Researcher: The target is UPF0102 protein EDF46_0786 from Actinomycetes, possibly just one domain of it: MTEDRTHSSPDRGSSPDRGSRLELGAAGEEIAAEYLRECGYRVLARNWRCPEGEIDIVVADDDWVVVVEVKTRSSHAAGHPFESVTPTKLARLRRLTGAWARENPREGSRLRVDAVAVTVAGTAPPTVEHLENVA

The starting binder is this nanobody: QVQLQESGGGLVQAGGSLRLSCAVSGIPASSAATYWYRQAPGKQRELVAIIFTSGKTYYADSAKGRFTISRDNTKNTVYLQMDNLKPEDTAVYYCNALYLLRHYWGQGTQVTVSS

Predicted complex (target, then binder):
């Protein structure tokens, strides 16, 4: 998103920060990105696209470049988000990881695929579940 | 050391407006995602709105179109502007900050909407 001036103006004497309004899935990705930064990762890319598909988040630390698949749900009753991460989807994520690495070479780093599940249940603060090295 | 203090609640007539404030101390307000929750008598607490460290926002269905969350970094304060208030908006409103993987809560401010 290159333009950030879509919100209504305030009519009071303050200048509040009112960035773009997100839908649930995008809010889940934002929560995941903030979680990953607090874990010590730097975000390299979000919603990165190539002919083979899209990567939700790419992060890195000194040792790893990590491709992160994010799943968001509005309640625990909708089944566990990781149950939808099938062997076929993992194979696709490995292929996307290879595509990203070929376009963005990074000397000395290893590659990993992680899954992050975000639950925005509405009655409690959002929860994050993080599975490392799923592929 | 992270502390949150809500203010701006009170009694308001239906159709009116009210602005709640969440004063943040101990950290820059921009360094934490901030949430507004509410709890009506006899009901479970429910999410109202989120403002992320990026400034992006999320609203629960009950708040869409009527409520606006915002952050003023010079005052280190997060606001909830509530317009077209209805009696069912009557609740204690709480702010919550997520900082370094911990959630911090304020004490709440009462909003009462009379018909």
């Amino acid at each position: 998103m290159t333009e950030d001036r879509t919100h209504s103006s305030p009519d009071r004497g303050s200048s509040p920060d009112r960035g773009s309004r997100l839908e649930l899935g995008a809010a889940g990705e934002e929560i995941a990105a903030e979680y990953l930064r607090e874990c010590g990762y730097r975000v390299l890319a979000r919603n990165w696209r190539c002919p083979e598909g899209e990567i939700d988040i790419v992060v890195a630390d000194d040792d790893w470049v990590v491709v992160v698949e994010v799943k968001t749900r509005s309640s625990h009753a909708a089944g566990h988000p990781f149950e939808s991460v099938t062997p076929t989807k993992l194979a696709r994520l490995r292929r996307l990881t290879g595509a990203w690495a070929r376009e963005n070479p990074r000397e000395g780093s290893r590659l990993r695929v992680d899954a992050v599940a975000v639950t925005v249940a509405g009655t409690a603060p959002p929860t994050v579940e993080h599975l490392e090295n799923v592929a | 050391q992270v502390q949150l203090q809500e203010s701006g609640g009170g009694l308001v007539q239906a159709g009116g407006s009210l602005r709640l404030s969440c004063a943040v101390s101990g950290i820059p307000a921009s360094s934490a995602a901030t949430y507004w929750y509410r709890q009506a008598p006899g009901k479970q607490r429910e999410l109202v709105a989120i403002i992320f460290t990026s400034g992006k926002t999320y609203y629960a269905d009950s708040a869409k179109g009527r409520f606006t969350i915002s952050r003023d970094n010079t005052k280190n304060t997060v606001y909830l502007q509530m317009d077209n208030l209805k009696p069912e908006d009557t609740a204690v409103y709480y702010c919550n900050a997520l900082y370094l993987l911990r959630h911090y809560w304020g004490q709440g401010t009462q909003v009462t909407v009379s018909s």

How does it sit?

Modeller: Everything here, structures and outcomes alike, is a presumably reasonable computed guess, not a measurement. Numbering runs sequentially along each chain, not by an antibody scheme.

The binder's CDR2 lies along a target helix. Phe52 rests on the target's Leu22, Ala27, Glu30, Ile31 and Glu34, and Tyr58 covers Glu23, Leu24 and Ala27. The binder's Ser54 and Thr53 hydrogen-bond to Glu30 and Glu34 respectively, while Leu101 in CDR3 meets the target's Tyr35 and Glu38. The nanobody's framework face holds the target loop from Gly122 to Pro126.

Researcher: With S54T/Y58E, would the complex be more or less stable?

Modeller: Much less stable, by prediction. Ser54 bonds to Glu30 and Tyr58 covers a partly nonpolar patch, but the variant has no reliable placement. Glutamate would remove the ring and bring negative charge near the target's Glu23, though threonine could share the blame.

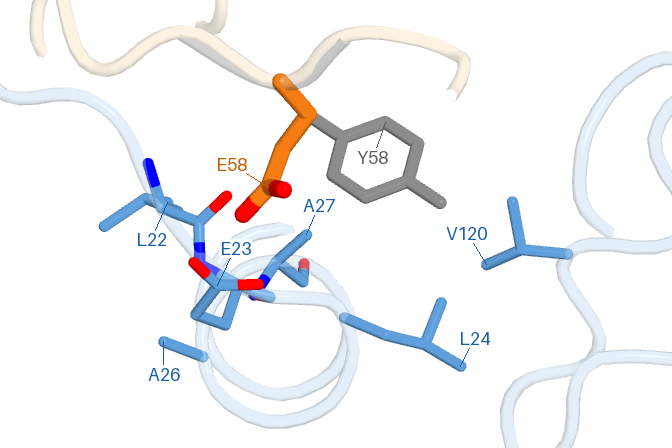
Y58E overlaid on the earlier pose near target Glu23, Leu24 and Ala27, with the old side chain gray, the new one orange and target residues blue. These views use one predicted model apiece and draw its polar contacts as dashes; the description keeps to bonds found in a majority of the models.

Researcher: Would you keep Y58F/L101Y or drop it?

Modeller: Drop it; predicted binding suffers badly, and no convincing pose emerges. Phenylalanine keeps the ring at 58 but lacks the hydroxyl, while tyrosine at 101 may be too bulky for leucine's place against the target's Tyr35 and Glu38. Either could be responsible.

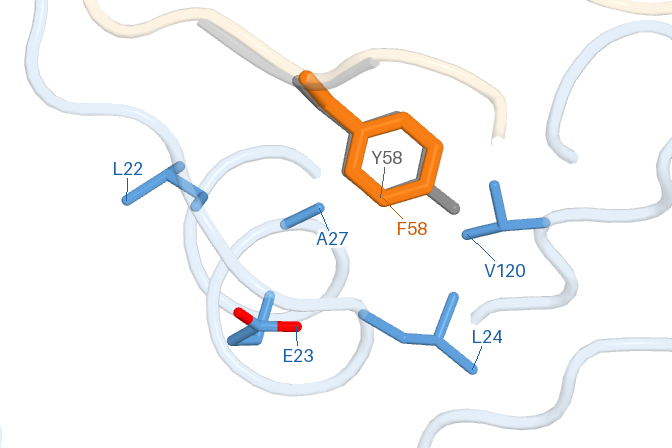
Y58F beside target Glu23, Leu24 and Ala27.

Researcher: Is Y59N an improvement or a regression?

Modeller: Neither; it is predicted to perform on par. Tyr59 in CDR2 leans on the target's Arg21, which asparagine only grazes, so that packing seems to add little. The starting design remains our template.

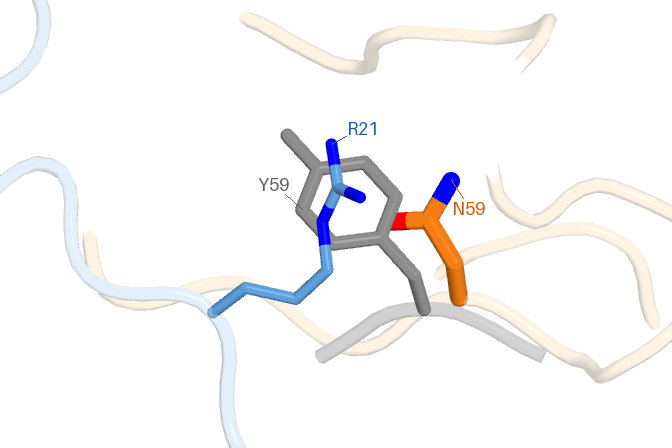
Y59N beside target Arg21.

Researcher: Tell me if A33S compromises binding.

Modeller: It doesn't; it greatly strengthens predicted binding. Alanine at this CDR1 position hardly reaches the target's Glu34, whereas serine hydrogen-bonds to it. The hydroxyl probably gives the carboxylate a partner at little cost in space. This becomes the template.

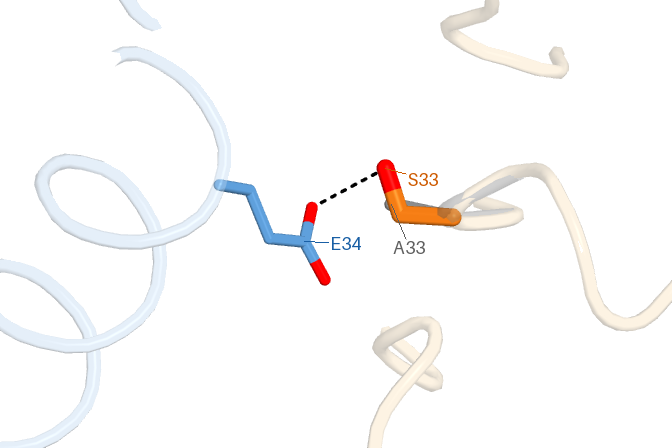
A33S beside target Glu34.

Researcher: What would T57I/Y99H do to the stability of the complex?

Modeller: The prediction is a more stable complex. Thr57 in CDR2 makes backbone hydrogen bonds with the target's Ser20 and Leu22, and Tyr99 in CDR3 brushes Glu38. Neither replacement holds a steady contact here, so the contacts don't explain the gain, and neither can be credited alone. Both join the template.

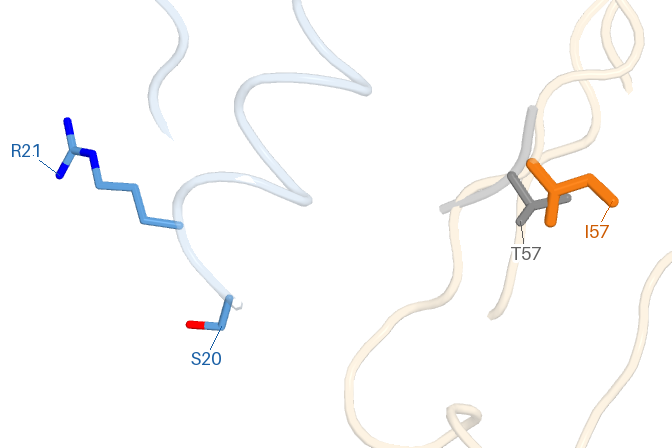
T57I near target Ser20 and Arg21.

Researcher: Keep or drop Y58L/L101G?

Modeller: Drop it; modelled binding is far weaker. Leu58 loses the ring's hold on Glu23, Leu24 and Ala27, and Gly101 scarcely reaches the target's Tyr35 and Glu38. The binder shifts, with its Tyr37, Leu100 and His103 picking up contacts to Pro125, Glu38 and Pro126 respectively. These apparently cannot make up for the lost packing.

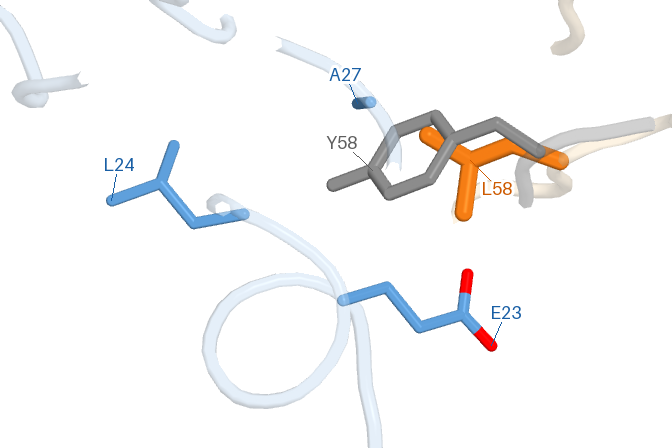
Y58L beside target Glu23, Leu24 and Ala27.

Researcher: Does F52N/N96S improve on the template or regress?

Modeller: It is a large predicted regression, with no dependable pose. Phe52 lies across Ala27, Glu30, Ile31 and Glu34, while Asn96 at the base of CDR3 only skims the target's Pro125. I suspect the loss of the ring, since small, polar asparagine cannot cover that surface, but the pair doesn't isolate it.

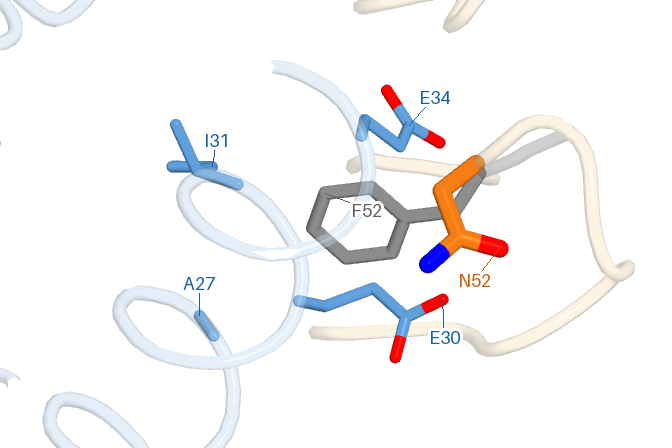
F52N overlaid on the earlier pose by target Ala27, Glu30, Ile31 and Glu34.

Researcher: Does Y35F/S54G compromise binding?

Modeller: Yes, severely, in the prediction. In CDR1, Phe35 still sits on the target's Pro126 as tyrosine does, but Gly54 loses the bond to Glu30. The binder's Gly55 and Ile57 gain contacts around the target's Arg18 and Gly19. The lost bond is a plausible cause, though glycine's flexibility or the missing tyrosine hydroxyl may also matter.

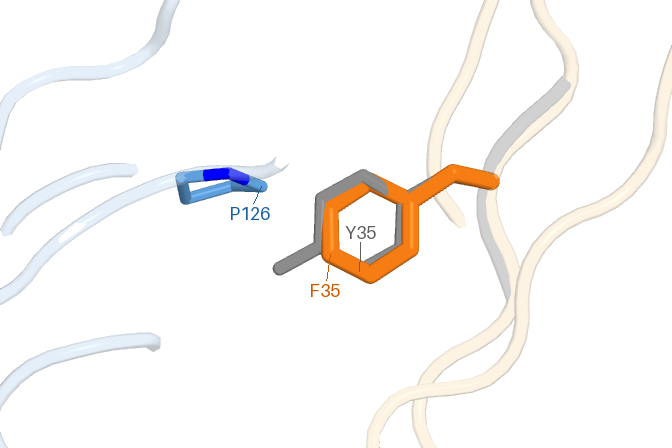
Y35F beside target Pro126, with the old binder overlaid on the new pose.

Researcher: Would F52K/S54N make the complex more or less stable?

Modeller: Far less stable, as modelled. The template has a ring on the helix and a hydroxyl on Glu30; the variant finds no trustworthy position. Lysine might look suited to the nearby glutamates, but it is probably poor cover for Ala27 and Ile31. This design alone cannot separate its effect from asparagine's.

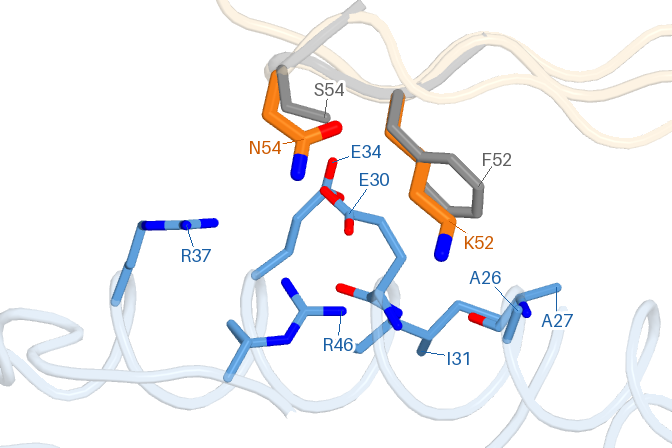
F52K/S54N overlaid on the earlier pose near target Ala27, Glu30, Ile31 and Glu34.

Researcher: Would you keep S54A?

Modeller: No; predicted binding suffers. Serine's hydrogen bond to Glu30 gives way to a faint touch on Glu30 and Glu34. Only the hydroxyl is removed, which suggests that the bond is worth having.

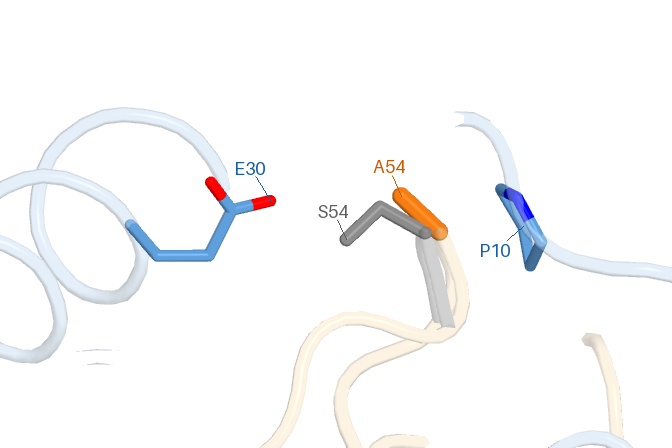
S54A near target Glu30, with the old binder overlaid on the new pose.

Researcher: Is F52R an improvement or a regression?

Modeller: A large regression in predicted binding. Without phenylalanine against the helix, no credible pose appears, and this substitution stands alone. Together with the asparagine and lysine designs, it suggests that the site wants a nonpolar surface, despite the flanking glutamates.

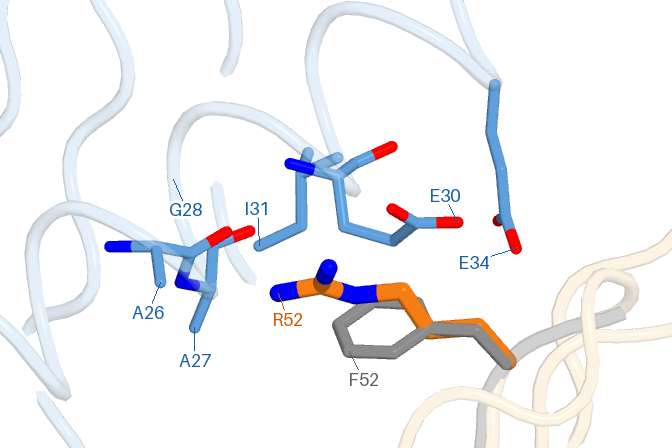
F52R overlaid on the earlier pose by target Ala27, Glu30, Ile31 and Glu34.

Researcher: Tell me whether S54N by itself compromises binding.

Modeller: No, predicted binding is intact, at about the template's level. Asparagine hydrogen-bonds to Glu30 as serine does, and the binder's Lys56 no longer sits near the like-charged target Arg46. Either donor seems to serve, which points to lysine as the trouble in F52K/S54N. The template keeps serine.

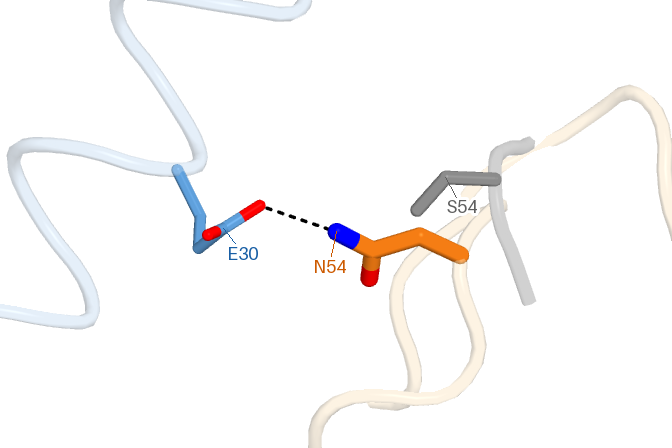
S54N beside target Glu30.

Researcher: If L98S went in, would the complex be more or less stable?

Modeller: It is expected to be more stable. Neither leucine nor serine at this CDR3 position has a lasting target contact, and Phe52 actually loses its packing on Glu34. The contacts leave the gain unexplained; an effect on the loop's shape is only a guess. Ser98 enters the template.

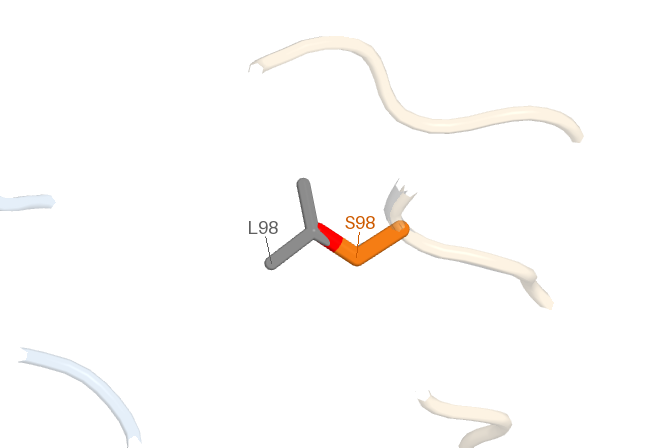
L98S, with the old binder overlaid on the new pose and no target residue close enough to draw.

Researcher: Keep or drop G55E?

Modeller: Either way; predicted binding hardly shifts. Gly55 in CDR2 just brushes the target's Ser20, and glutamate finds no regular partner. The binder's Thr53 loses its hydrogen bonds to Glu34 without evident cost. The template stays as it is.

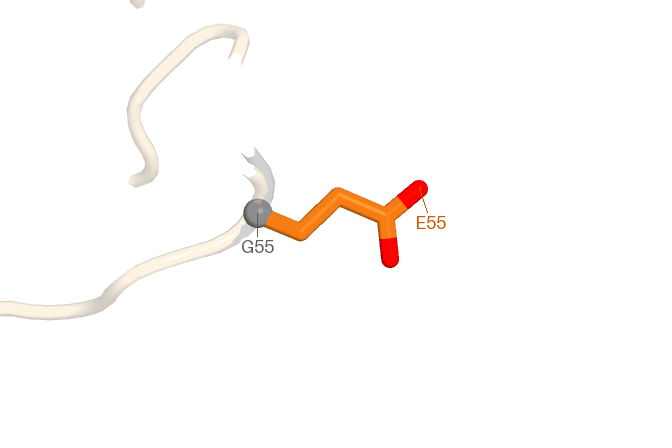
G55E, with the old binder overlaid on the new pose and no target residue close enough to draw.

Researcher: How does S30K/T53S compare with the template?

Modeller: It is on par, by prediction. Position 30 in CDR1 makes no consistent contact as serine or lysine. Ser53 trades threonine's bonds to Glu34 for a light touch, and Ile57 gains packing on the target's Arg18. Again the Thr53 bonds look dispensable, though compensation is possible. Neither substitution is carried forward.

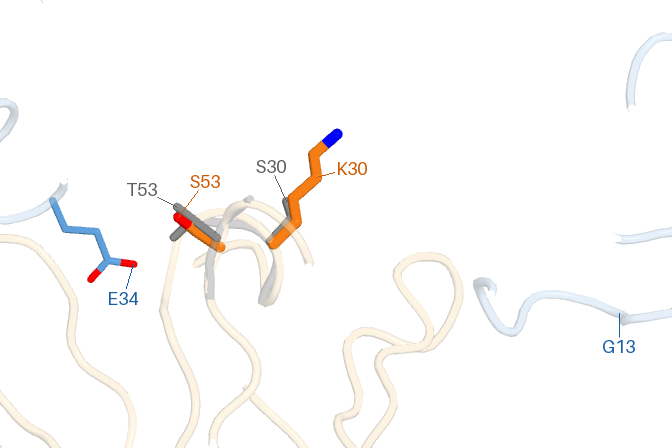
S30K/T53S with target Gly13 and Glu34.

Researcher: Which design is best overall?

Modeller: The one carrying A33S/T57I/L98S/Y99H: QVQLQESGGGLVQAGGSLRLSCAVSGIPASSASTYWYRQAPGKQRELVAIIFTSGKIYYADSAKGRFTISRDNTKNTVYLQMDNLKPEDTAVYYCNASHLLRHYWGQGTQVTVSS

It is predicted to bind far better than the start, with a confidently modelled interface. In that structure, Ile57 shows the backbone bonds to the target's Ser20 and Leu22 that threonine had, so their earlier absence may mean little.

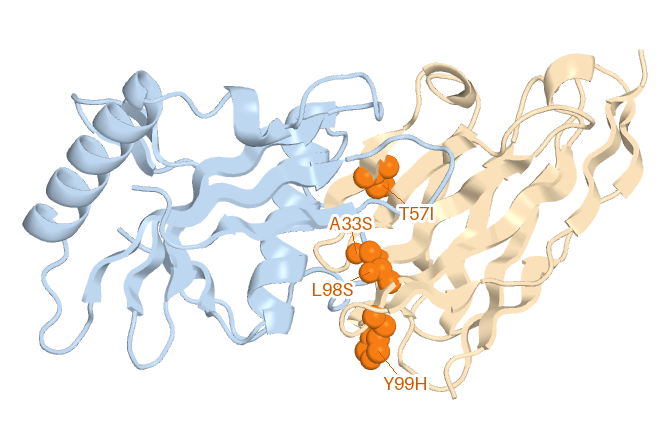
The final complex, with the target pale blue, the binder pale orange and side chains that differ from the start as orange spheres.

Researcher: So what does this target want from a binder?

Modeller: The predictions favor nonpolar packing on its helix, edged with small, neutral hydrogen-bond donors. That means phenylalanine at binder position 52 over Ala27 and Ile31, serine at 33 for Glu34, and serine or asparagine at 54 for Glu30. Tyr58 and Leu101 look worth preserving, although they only ever change alongside another substitution.

The binder's Tyr35, Tyr37, Leu47, His103 and Trp105 hold the Gly122 to Pro126 loop in both the starting and final structures, but their individual worth is not established. Ser98 and the Ile57/His99 pair are favored for unclear reasons, and positions 30, 53, 55 and 59 tolerate the substitutions tried. The predictions argue against charged or small polar residues at 52, removing the donor at 54, and shrinking 58 and 101 together.